# Substitutions in an antibody Fv against a NIPSNAP family protein

The antibody covered a mostly helical surface of a NIPSNAP family protein from Rhodobacterales, where a hydrophobic patch of methionine, proline, leucine and alanine lay among charged side chains.

Target sequence: MLTCIIQYQIAHHKRAQFQTYARMWGEAIPRNGAELRGYFAPHEGSATLGYGIYDIPSLAEYEAYRARLAQDPLARAAFDLARDEQLLIREDRTFLHRIDRA

Starting Fv: VH: EVQLVESGAEVKKPGASVKVSCKASGYNSTRLFIHWVRQAPGQRLEWMGWILLFVDFAKYSQKFQDRVTITRDTSASTAYMELSSLRSEDTAIYYCAREEYIRDPKKKKRTSKGLQYWGQGTLVTVSS VL: QSALTQPASVSGSPGQSITISCTGTSSYVEEYGRFSWFQQHPGKAPKLMLYDTKKRPSGVSSRFSGSKSGNTASLTISGLQAEDEADYYCSSDDSTQYGVFGGGTKLTVL

Modelled complex:
């Protein structure tokens, strides 16, 4: 089981658009086979730092998941929103092993 | 049971606008897209656009993008299609239709049922 | 502009099989296209017969089947019955428009 953490640098004045973007992914991620842990917007401290976090069994499943996203009109709508609004300055994706607690 | 109920028939003059509503009822799942499709008498189905009911995001066909506006009222589970600058060739039945997705976490894939639910259609007549 | 091309009409006798084609012109349709098929009787709303190229909704006869090769989807109706006489529309997504319909095919059962 891998955890994917997406760190976003959100463009200034685009928080409302990021909320829309996050809600689209809230539906698109689970319907394409990943387990969404959450989307997180700035509250205190950084004004532009956001996160999307989900679990996926393996990198092989991640590759199949990406193929499914390419055919999902909701995922396409989310990509269009980010491009058309110039919503994201930067997006960094990291795949991590979960360390179980005792 | 899912049901889409459209507003009643309309008669309009050229140059006017029409706004058709589509209310979803029997709701108990993720109802993500409402599509608008029209059909002139004896003609093909024409896709006009869609809207997401849960966020403010819509897409339009290139043919209609300058004259159509699709909106929503999430609290009323209702989508609206407004077509402006009406012409006689806009005489048609206007349908709303819903695409439905079923999550299947066991199989790690989405299940789309396509446009399974259709409204009864709204006849819009544009005459001088 | 991307369009879905269907034959204007097809005909068959009761008990025969017929195939209705639906051809897109864009590489997006060839690679990523998912096809739906709708049956429409006069005066009625369209009815979904196939989605995701070959899947049948609950209540649709197994006489209706679908396939895709390249940018061409096919609807096959086996064991034709008089009630199958209707207009048939294919639909698929296009990279520039969400949801595109073919021109329709009138099926006549002779």
């Amino acid at each position: 089981m891998l955890t994917c953490i997406i760190q976003y640098q959100i463009a200034h004045h685009k928080r409302a658009q990021f909320q829309t973007y996050a809600r689209m992914w809230g539906e698109a991620i689970p319907r394409n086979g990943a387990e969404l842990r959450g989307y997180f917007a700035p509250h205190e401290g950084s004004a532009t730092l956001g996160y999307g976090i989900y679990d996926i069994p393996s990198l092989a499943e991640y590759e199949a998941y990406r193929a499914r996203l390419a055919q999902d009109p909701l995922a396409r709508a989310a990509f269009d929103l980010a491009r058309d609004e110039q919503l994201l300055i930067r997006e960094d994706r990291t795949f991590l092993h979960r360390i179980d607690r005792a | 049971e899912v049901q889409l109920v459209e507003s009643g028939a309309e008669v309009k003059k050229p140059g006017a606008s029409v706004k058709v509503s589509c209310k979803a009822s029997g709701y108990n799942s993720t109802r993500l897209f409402i599509h608008w499709v029209r059909q002139a008498p004896g003609q093909r189905l024409e896709w006009m656009g869609w809207i997401l009911l849960f966020v403010d995001f819509a897409k339009y066909s290139q043919k209609f993008q300058d004259r159509v506006t699709i909106t929503r009222d999430t609290s009323a589970s209702t989508a609206y299609m407004e077509l402006s600058s009406l012409r006689s060739e806009d005489t048609a039945i206007y349908y709303c239709a819903r695409e439905e997705y079923i999550r299947d976490p066991k199989k790690k894939k989405r299940t789309s049922k396509g446009l399974q639910y259709w409204g009864q259609g709204t006849l819009v007549t544009v005459s001088s | 502009q991307s369009a879905l091309t269907q034959p204007a009409s097809v005909s068959g006798s009761p008990g025969q099989s017929i195939t209705i084609s639906c051809t897109g012109t864009s590489s997006y349709v060839e690679e990523y296209g998912r096809f739906s098929w709708f049956q429409q009787h006069p005066g009625k709303a369209p009815k979904l017969m196939l989605y995701d190229t070959k899947k049948r909704p609950s209540g649709v006869s197994s006489r209706f089947s679908g396939s895709k090769s390249g940018n061409t989807a096919s609807l096959t109706i086996s064991g034709l019955q008089a009630e199958d006489e209707a207009d048939y529309y294919c639909s698929s997504d296009d990279s520039t428009q969400y949801g595109v319909f073919g021109g329709g095919t009138k099926l006549t059962v002779l």

Every structure described here, and every gain, loss or lack of effect, was estimated by computation rather than measured. Residues are numbered sequentially along each chain. Each mutant was compared with the parent sequence, the best design up to that point.

## CDR-H1 and CDR-H3

The first mutant was heavy-chain L32V + F33Y + R103Y. Leu32 had packed against target Glu27, Phe33 against target Pro73 and Leu74, and Arg103 had grazed target Pro30. Predicted affinity decreased sharply. No reliable binding arrangement emerged, so the cause could not be traced.

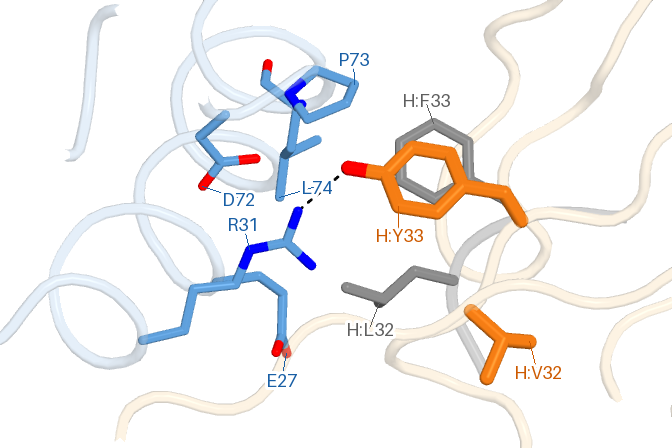
Heavy-chain F33Y and L32V near target Glu27, Pro73 and Leu74, with old side chains gray, new ones orange and target residues blue. The close-ups each come from a single predicted structure, whose polar contacts are dashed; the text counts only contacts that most of the models share.

Heavy-chain K109Y + S112Y replaced a lysine that brushed target Arg31, Gly33 and Arg68 and a serine with no steady contact. Predicted binding was improved, and this became the parent sequence. Tyr109 packed against target Asn32 and Arg68, and Tyr112 against target Pro73. Heavy-chain Tyr101 gained a hydrogen bond to target Asp72, and light-chain Asp93 a salt bridge to target Arg76. The rings probably covered underused surface, and removing lysine may have eased repulsion from the arginines.

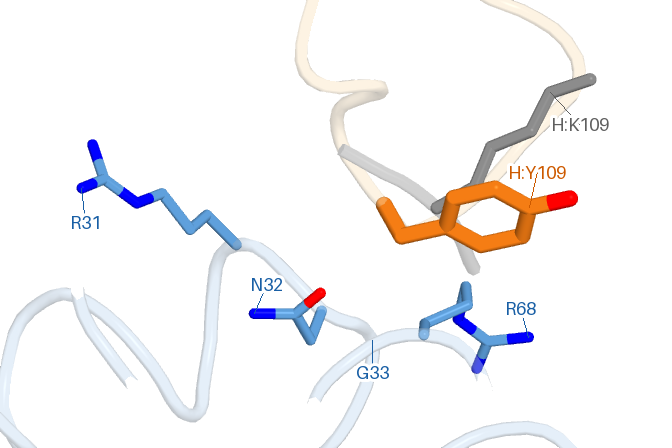
Heavy-chain K109Y with target Arg31, Asn32, Gly33 and Arg68.

Heavy-chain Y101F + K108F altered that tyrosine, which also packed against target Arg31 and Asp72, and a lysine skimming target Pro30 and Gly33. Predicted affinity decreased. Phe101 kept the packing but could not hydrogen-bond, Phe108 added no firm contact, and CDR-H2 lost packing on target Met24 and Leu74. The missing hydroxyl was a plausible cause.

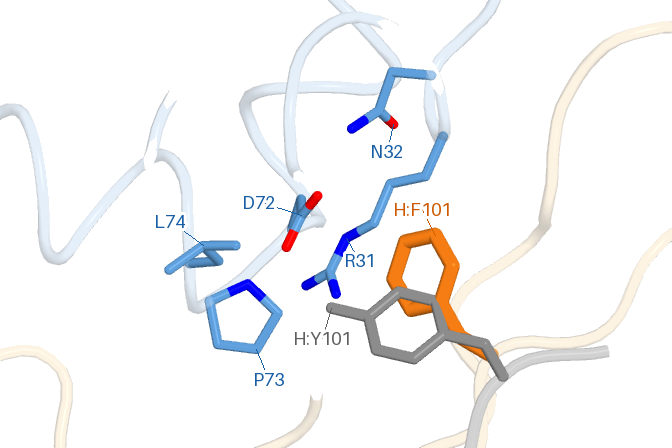
Heavy-chain Y101F with target Arg31, Asp72 and Pro73.

Heavy-chain R110Y + light-chain R34Q replaced two arginines: the first shared a backbone hydrogen bond with target Arg31, and the second hydrogen-bonded to and packed against target Gln71. Predicted affinity increased, and both substitutions were kept. Tyr110 preserved the backbone bond and added packing on target Arg31, while Gln34 retained only its packing. An aromatic ring probably suited a neighboring arginine better than another positive charge did.

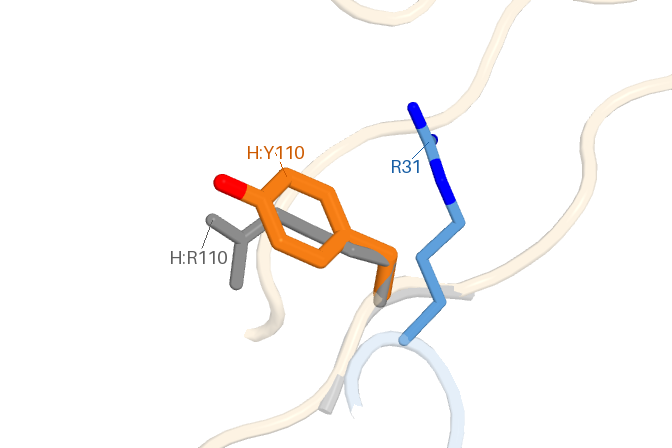
Heavy-chain R110Y beside target Arg31.

## CDR-H2 and neighboring loops

In heavy-chain W50R + F57K + light-chain Q97N, Trp50 had rested on target Ala77, Phe57 on target Met24, Ala77 and Leu81, and the backbone of Gln97 had hydrogen-bonded to target Arg76. Predicted binding was improved, giving a new parent sequence. Lys57 formed a salt bridge with target Glu85, Arg50 only grazed target Ala77, and Asn97 made no steady contact. Charge pairing at this acidic edge may have outweighed the lost hydrophobic packing, though no substitution was tested alone.

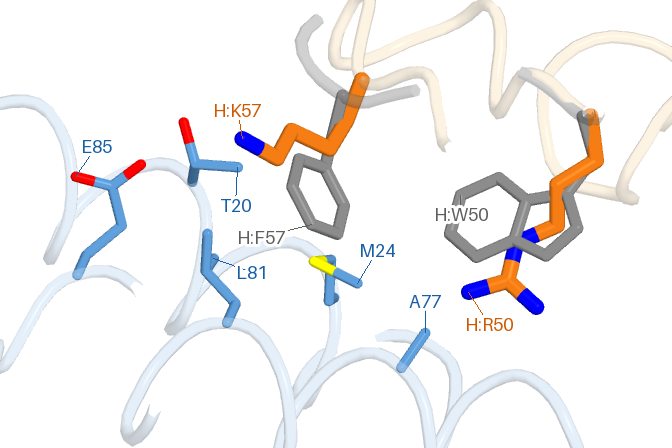
Heavy-chain F57K and W50R with target Met24, Ala77, Leu81 and Glu85.

Heavy-chain L52Y + Y101F changed a leucine lying against target Met24 and the tyrosine now hydrogen-bonded to both target Arg31 and Asp72. Predicted binding was greatly reduced. Tyr52 additionally reached target Leu74 and Phe101 reached target Pro73, but both hydrogen bonds disappeared, and heavy-chain Phe54 left target Glu27. This second loss with Y101F strengthened the case for the hydroxyl, although crowding by Tyr52 could have contributed.

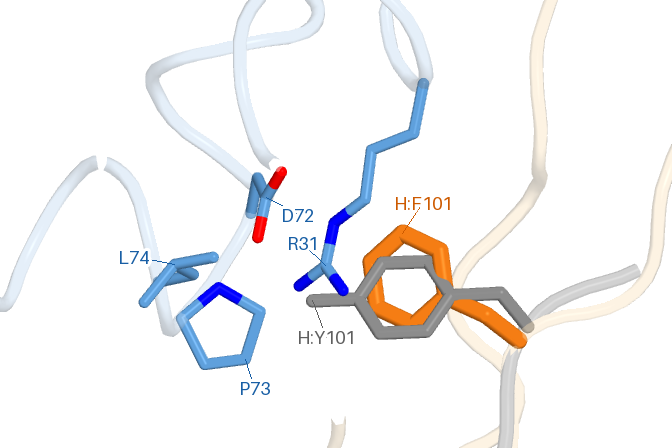
Heavy-chain Y101F with target Arg31, Asp72, Pro73 and Leu74.

## Around target Glu27 and Arg23

Heavy-chain Arg31 packed against target Glu27 and formed a salt bridge with it, while its backbone hydrogen-bonded to target Arg31. The mutant heavy-chain R31K + light-chain F35I changed it along with a phenylalanine lacking steady target contact. Predicted affinity fell steeply. Lys31 kept all three interactions and Ile35 remained out of contact, though heavy-chain Tyr101 lost its bond to target Arg31. The contacts poorly explained so large a loss; Phe35 may have supported the loops from within.

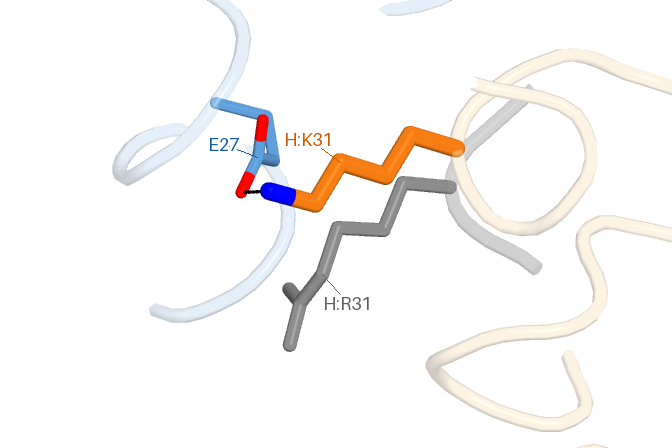
Heavy-chain R31K beside target Glu27.

Heavy-chain R31W + L32A replaced the same arginine and a leucine that now only brushed target Arg31. There was a large decrease in predicted affinity. Trp31 spread across target Arg23, Met24, Glu27 and Leu74 without the salt bridge, and Ala32 had no steady contact. Heavy-chain Phe54 and Val55 lost packing, and heavy-chain Lys59 came close to the like-charged target Arg83. The bulky ring may have displaced CDR-H2.

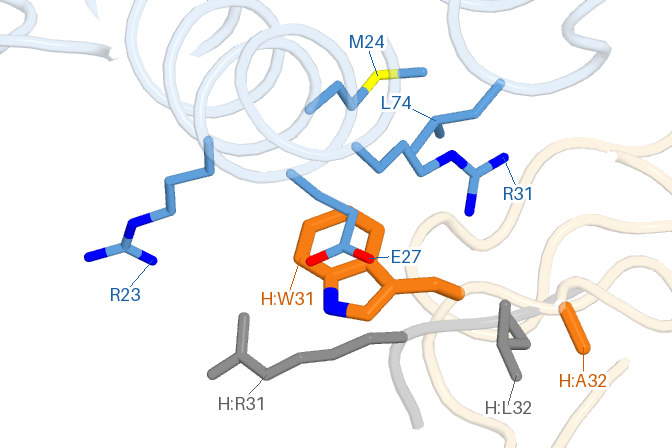
Heavy-chain R31W and L32A with target Arg23, Met24, Glu27, Arg31 and Leu74.

Heavy-chain R31N + F54H altered the salt-bridging arginine and a phenylalanine packed against target Arg23 and Glu27. Predicted binding was much reduced. Asn31 hydrogen-bonded to the backbone of target Arg23 and touched target Glu27 and Leu74, while His54 made only glancing contact. These polar replacements apparently could not make up for the charge pair and the ring's packing.

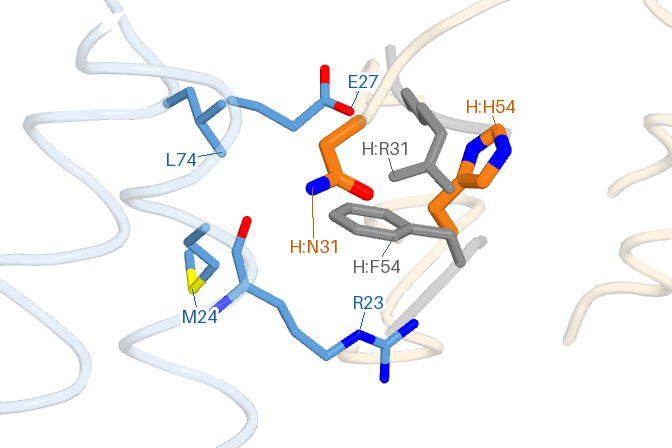
Heavy-chain R31N and F54H with target Arg23, Met24, Glu27 and Leu74.

Heavy-chain R31K + F54Y + Y112W revisited both positions and enlarged the ring on target Pro73. Predicted affinity decreased markedly. Lys31 and Trp112 preserved their predecessors' contacts, whereas Tyr54 traded its packing for hydrogen bonds with target Arg23 involving the backbone. That lost packing was a possible cause.

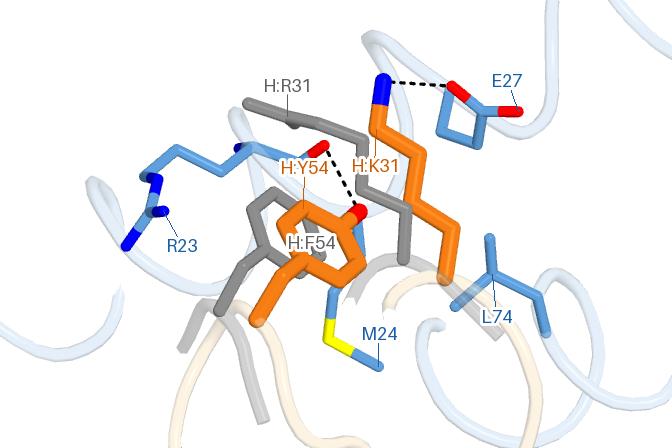
Heavy-chain F54Y and R31K with target Arg23, Met24 and Glu27.

## The Pro73 patch and its surroundings

Heavy-chain R31K + F33I changed the partner of target Glu27 and a ring spanning target Pro73, Leu74 and Ala77. Predicted binding was strongly reduced. Lys31 held the salt bridge but lost the backbone bond, and Ile33 reached only target Pro73. Isoleucine was probably too small to cover the patch.

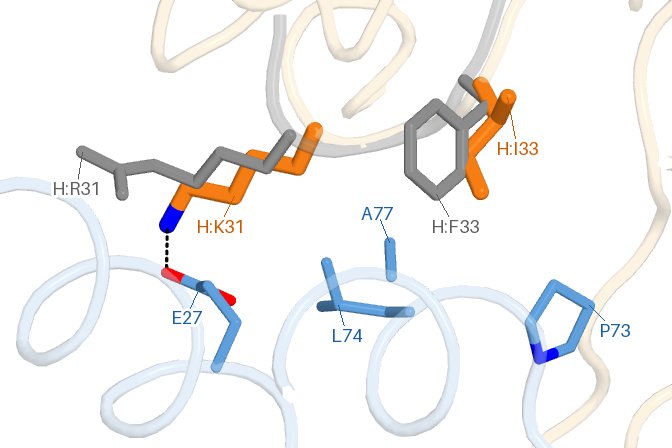
Heavy-chain R31K and F33I with target Glu27, Pro73, Leu74 and Ala77.

In heavy-chain F54Y + Y112R, the original rings had lain on target Arg23 and Glu27 and on target Pro73, respectively. Predicted affinity dropped sharply. The complex could not be modelled reliably, leaving open whether the added hydroxyl, a charge beside the proline, or both were responsible.

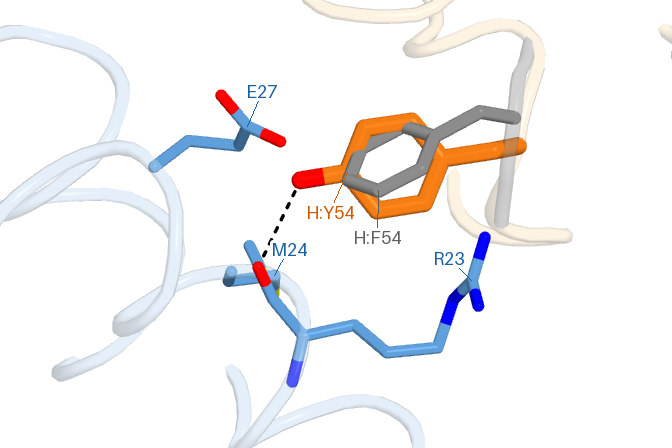
Heavy-chain F54Y with target Arg23, Met24 and Glu27.

Heavy-chain L32T + V55G + light-chain Y98N shrank three side chains. Leu32 had grazed target Arg31, Val55 had packed against target Thr20 and Arg23, and Tyr98 had brushed target Pro73 and Arg76. Predicted binding was severely reduced. No dependable placement was found, so lost packing and a more flexible glycine loop remained conjectures.

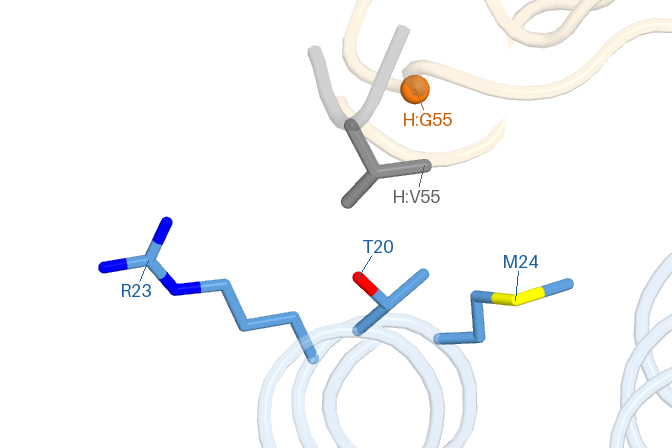
Heavy-chain V55G, overlaid on the parent's pose, with target Thr20, Arg23 and Met24.

## The rim and the Met24 surface

Heavy-chain R31K + L32Y + light-chain S95D changed the arginine paired with target Glu27, the leucine grazing target Arg31 and a serine without steady contact. Predicted binding was essentially unchanged, and the parent sequence was retained. Lys31 kept the arginine's interactions, Tyr32 packed against target Arg31, and Asp95 stayed out of contact. Lysine could thus be tolerated, suggesting that the accompanying substitutions drove the earlier R31K losses, unless Tyr32 or Asp95 compensated here.

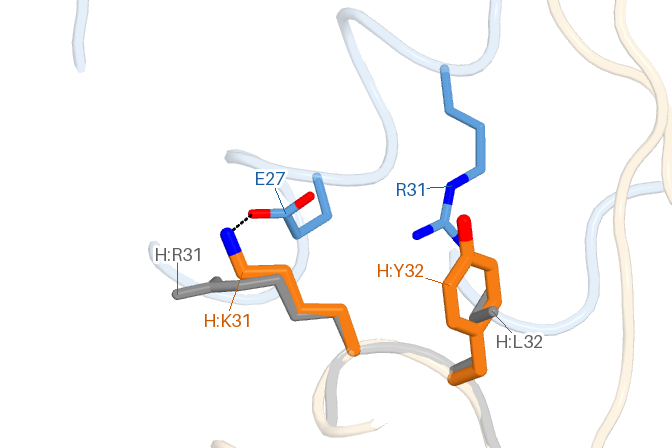
Heavy-chain R31K and L32Y with target Glu27 and Arg31.

Heavy-chain L52I + Y109N replaced the leucine on target Met24 and the tyrosine on target Asn32 and Arg68. Predicted affinity decreased greatly. Ile52 touched target Leu74 instead, while Asn109 kept both partners. Heavy-chain Arg31 lost its backbone bond, and heavy-chain Phe33 and Tyr101 lost some packing. Altered branching at 52 or the smaller side chain at 109 may have unsettled the fit.

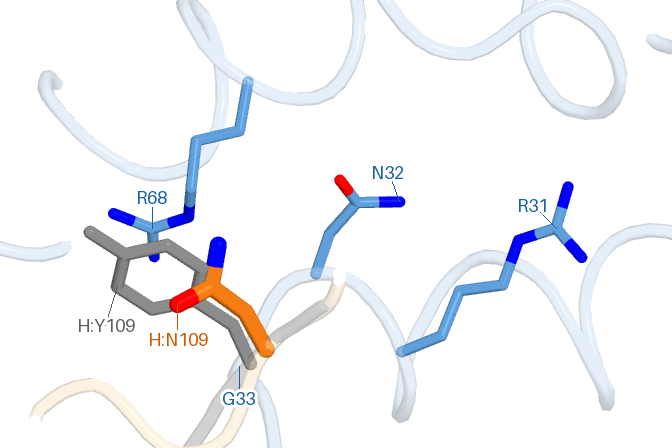
Heavy-chain Y109N with target Arg31, Asn32, Gly33 and Arg68.

Heavy-chain I34L + light-chain E31K + G33L involved three residues without steady target contact. Predicted affinity stayed about level, so the parent sequence stood. Light-chain Leu33 grazed target Gln71 and light-chain Tyr32 picked up target Ala70, additions probably too peripheral to matter.

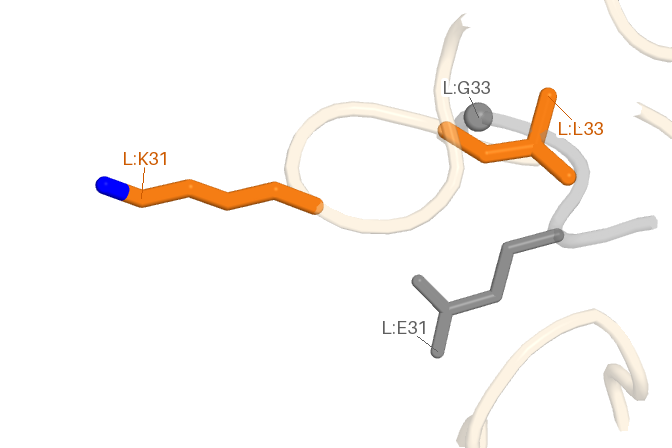
Light-chain G33L and E31K, with no target residue close enough to be drawn.

Heavy-chain L52W + V55P changed the residues packed against target Met24 and against target Thr20 and Arg23, respectively. Predicted binding was greatly reduced. Trp52 contacted target Arg23, Met24, Glu27 and Leu74, but Pro55 kept only target Thr20, and heavy-chain Phe54 lost target Glu27. As with Tyr52, a larger ring may have crowded Phe54; proline could also have distorted the loop.

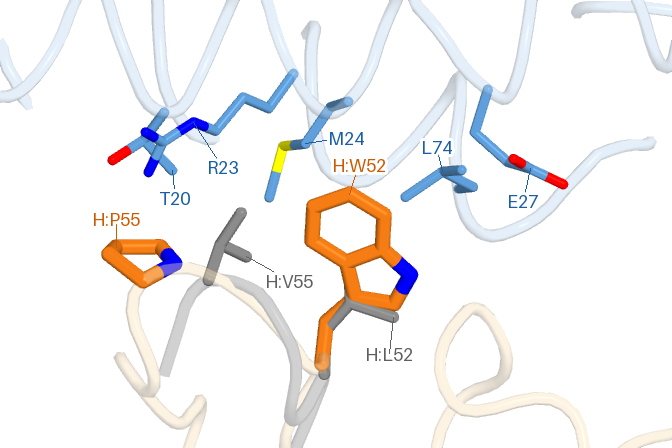
Heavy-chain L52W and V55P with target Thr20, Arg23, Met24, Glu27 and Leu74.

## What this surface favored

The best design carried heavy-chain W50R + F57K + K109Y + R110Y + S112Y and light-chain R34Q + Q97N. Its interface was modelled with confidence, and its predicted affinity was far above that of the starting Fv.

Final Fv: VH: EVQLVESGAEVKKPGASVKVSCKASGYNSTRLFIHWVRQAPGQRLEWMGRILLFVDKAKYSQKFQDRVTITRDTSASTAYMELSSLRSEDTAIYYCAREEYIRDPKKKYYTYKGLQYWGQGTLVTVSS VL: QSALTQPASVSGSPGQSITISCTGTSSYVEEYGQFSWFQQHPGKAPKLMLYDTKKRPSGVSSRFSGSKSGNTASLTISGLQAEDEADYYCSSDDSTNYGVFGGGTKLTVL

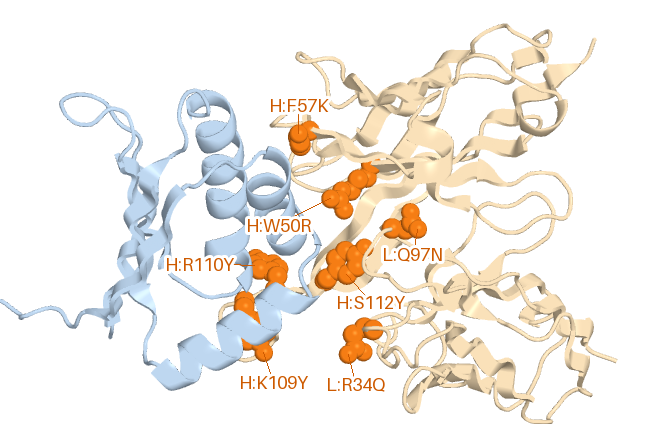
The final complex, with the target pale blue, the antibody pale orange and side chains differing from the start as orange spheres.

Although substitutions were always tested in groups, the predictions favored a consistent pattern. In the heavy chain, they favored tyrosines at 109, 110 and 112 against target Asn32/Arg68, Arg31 and Pro73, respectively, and Tyr101 with its hydroxyl available to target Arg31 and Asp72. Heavy-chain Phe33 covered target Pro73, Leu74 and Ala77, while heavy-chain Leu52, Phe54 and Val55 supplied nonpolar packing along the target helix from Thr20 to Glu27.

Around this packing, the predictions favored complementary charges: heavy-chain Arg31 (or possibly lysine) with target Glu27, heavy-chain Lys57 with target Glu85, heavy-chain Lys59 with target Asp80, and light-chain Asp93 with target Arg76. They disfavored mutants that removed the heavy-chain Tyr101 hydroxyl, neutralized heavy-chain position 31, or changed the size or shape of heavy-chain residues 33, 52, 54 and 55, even when the replacement touched more of the target.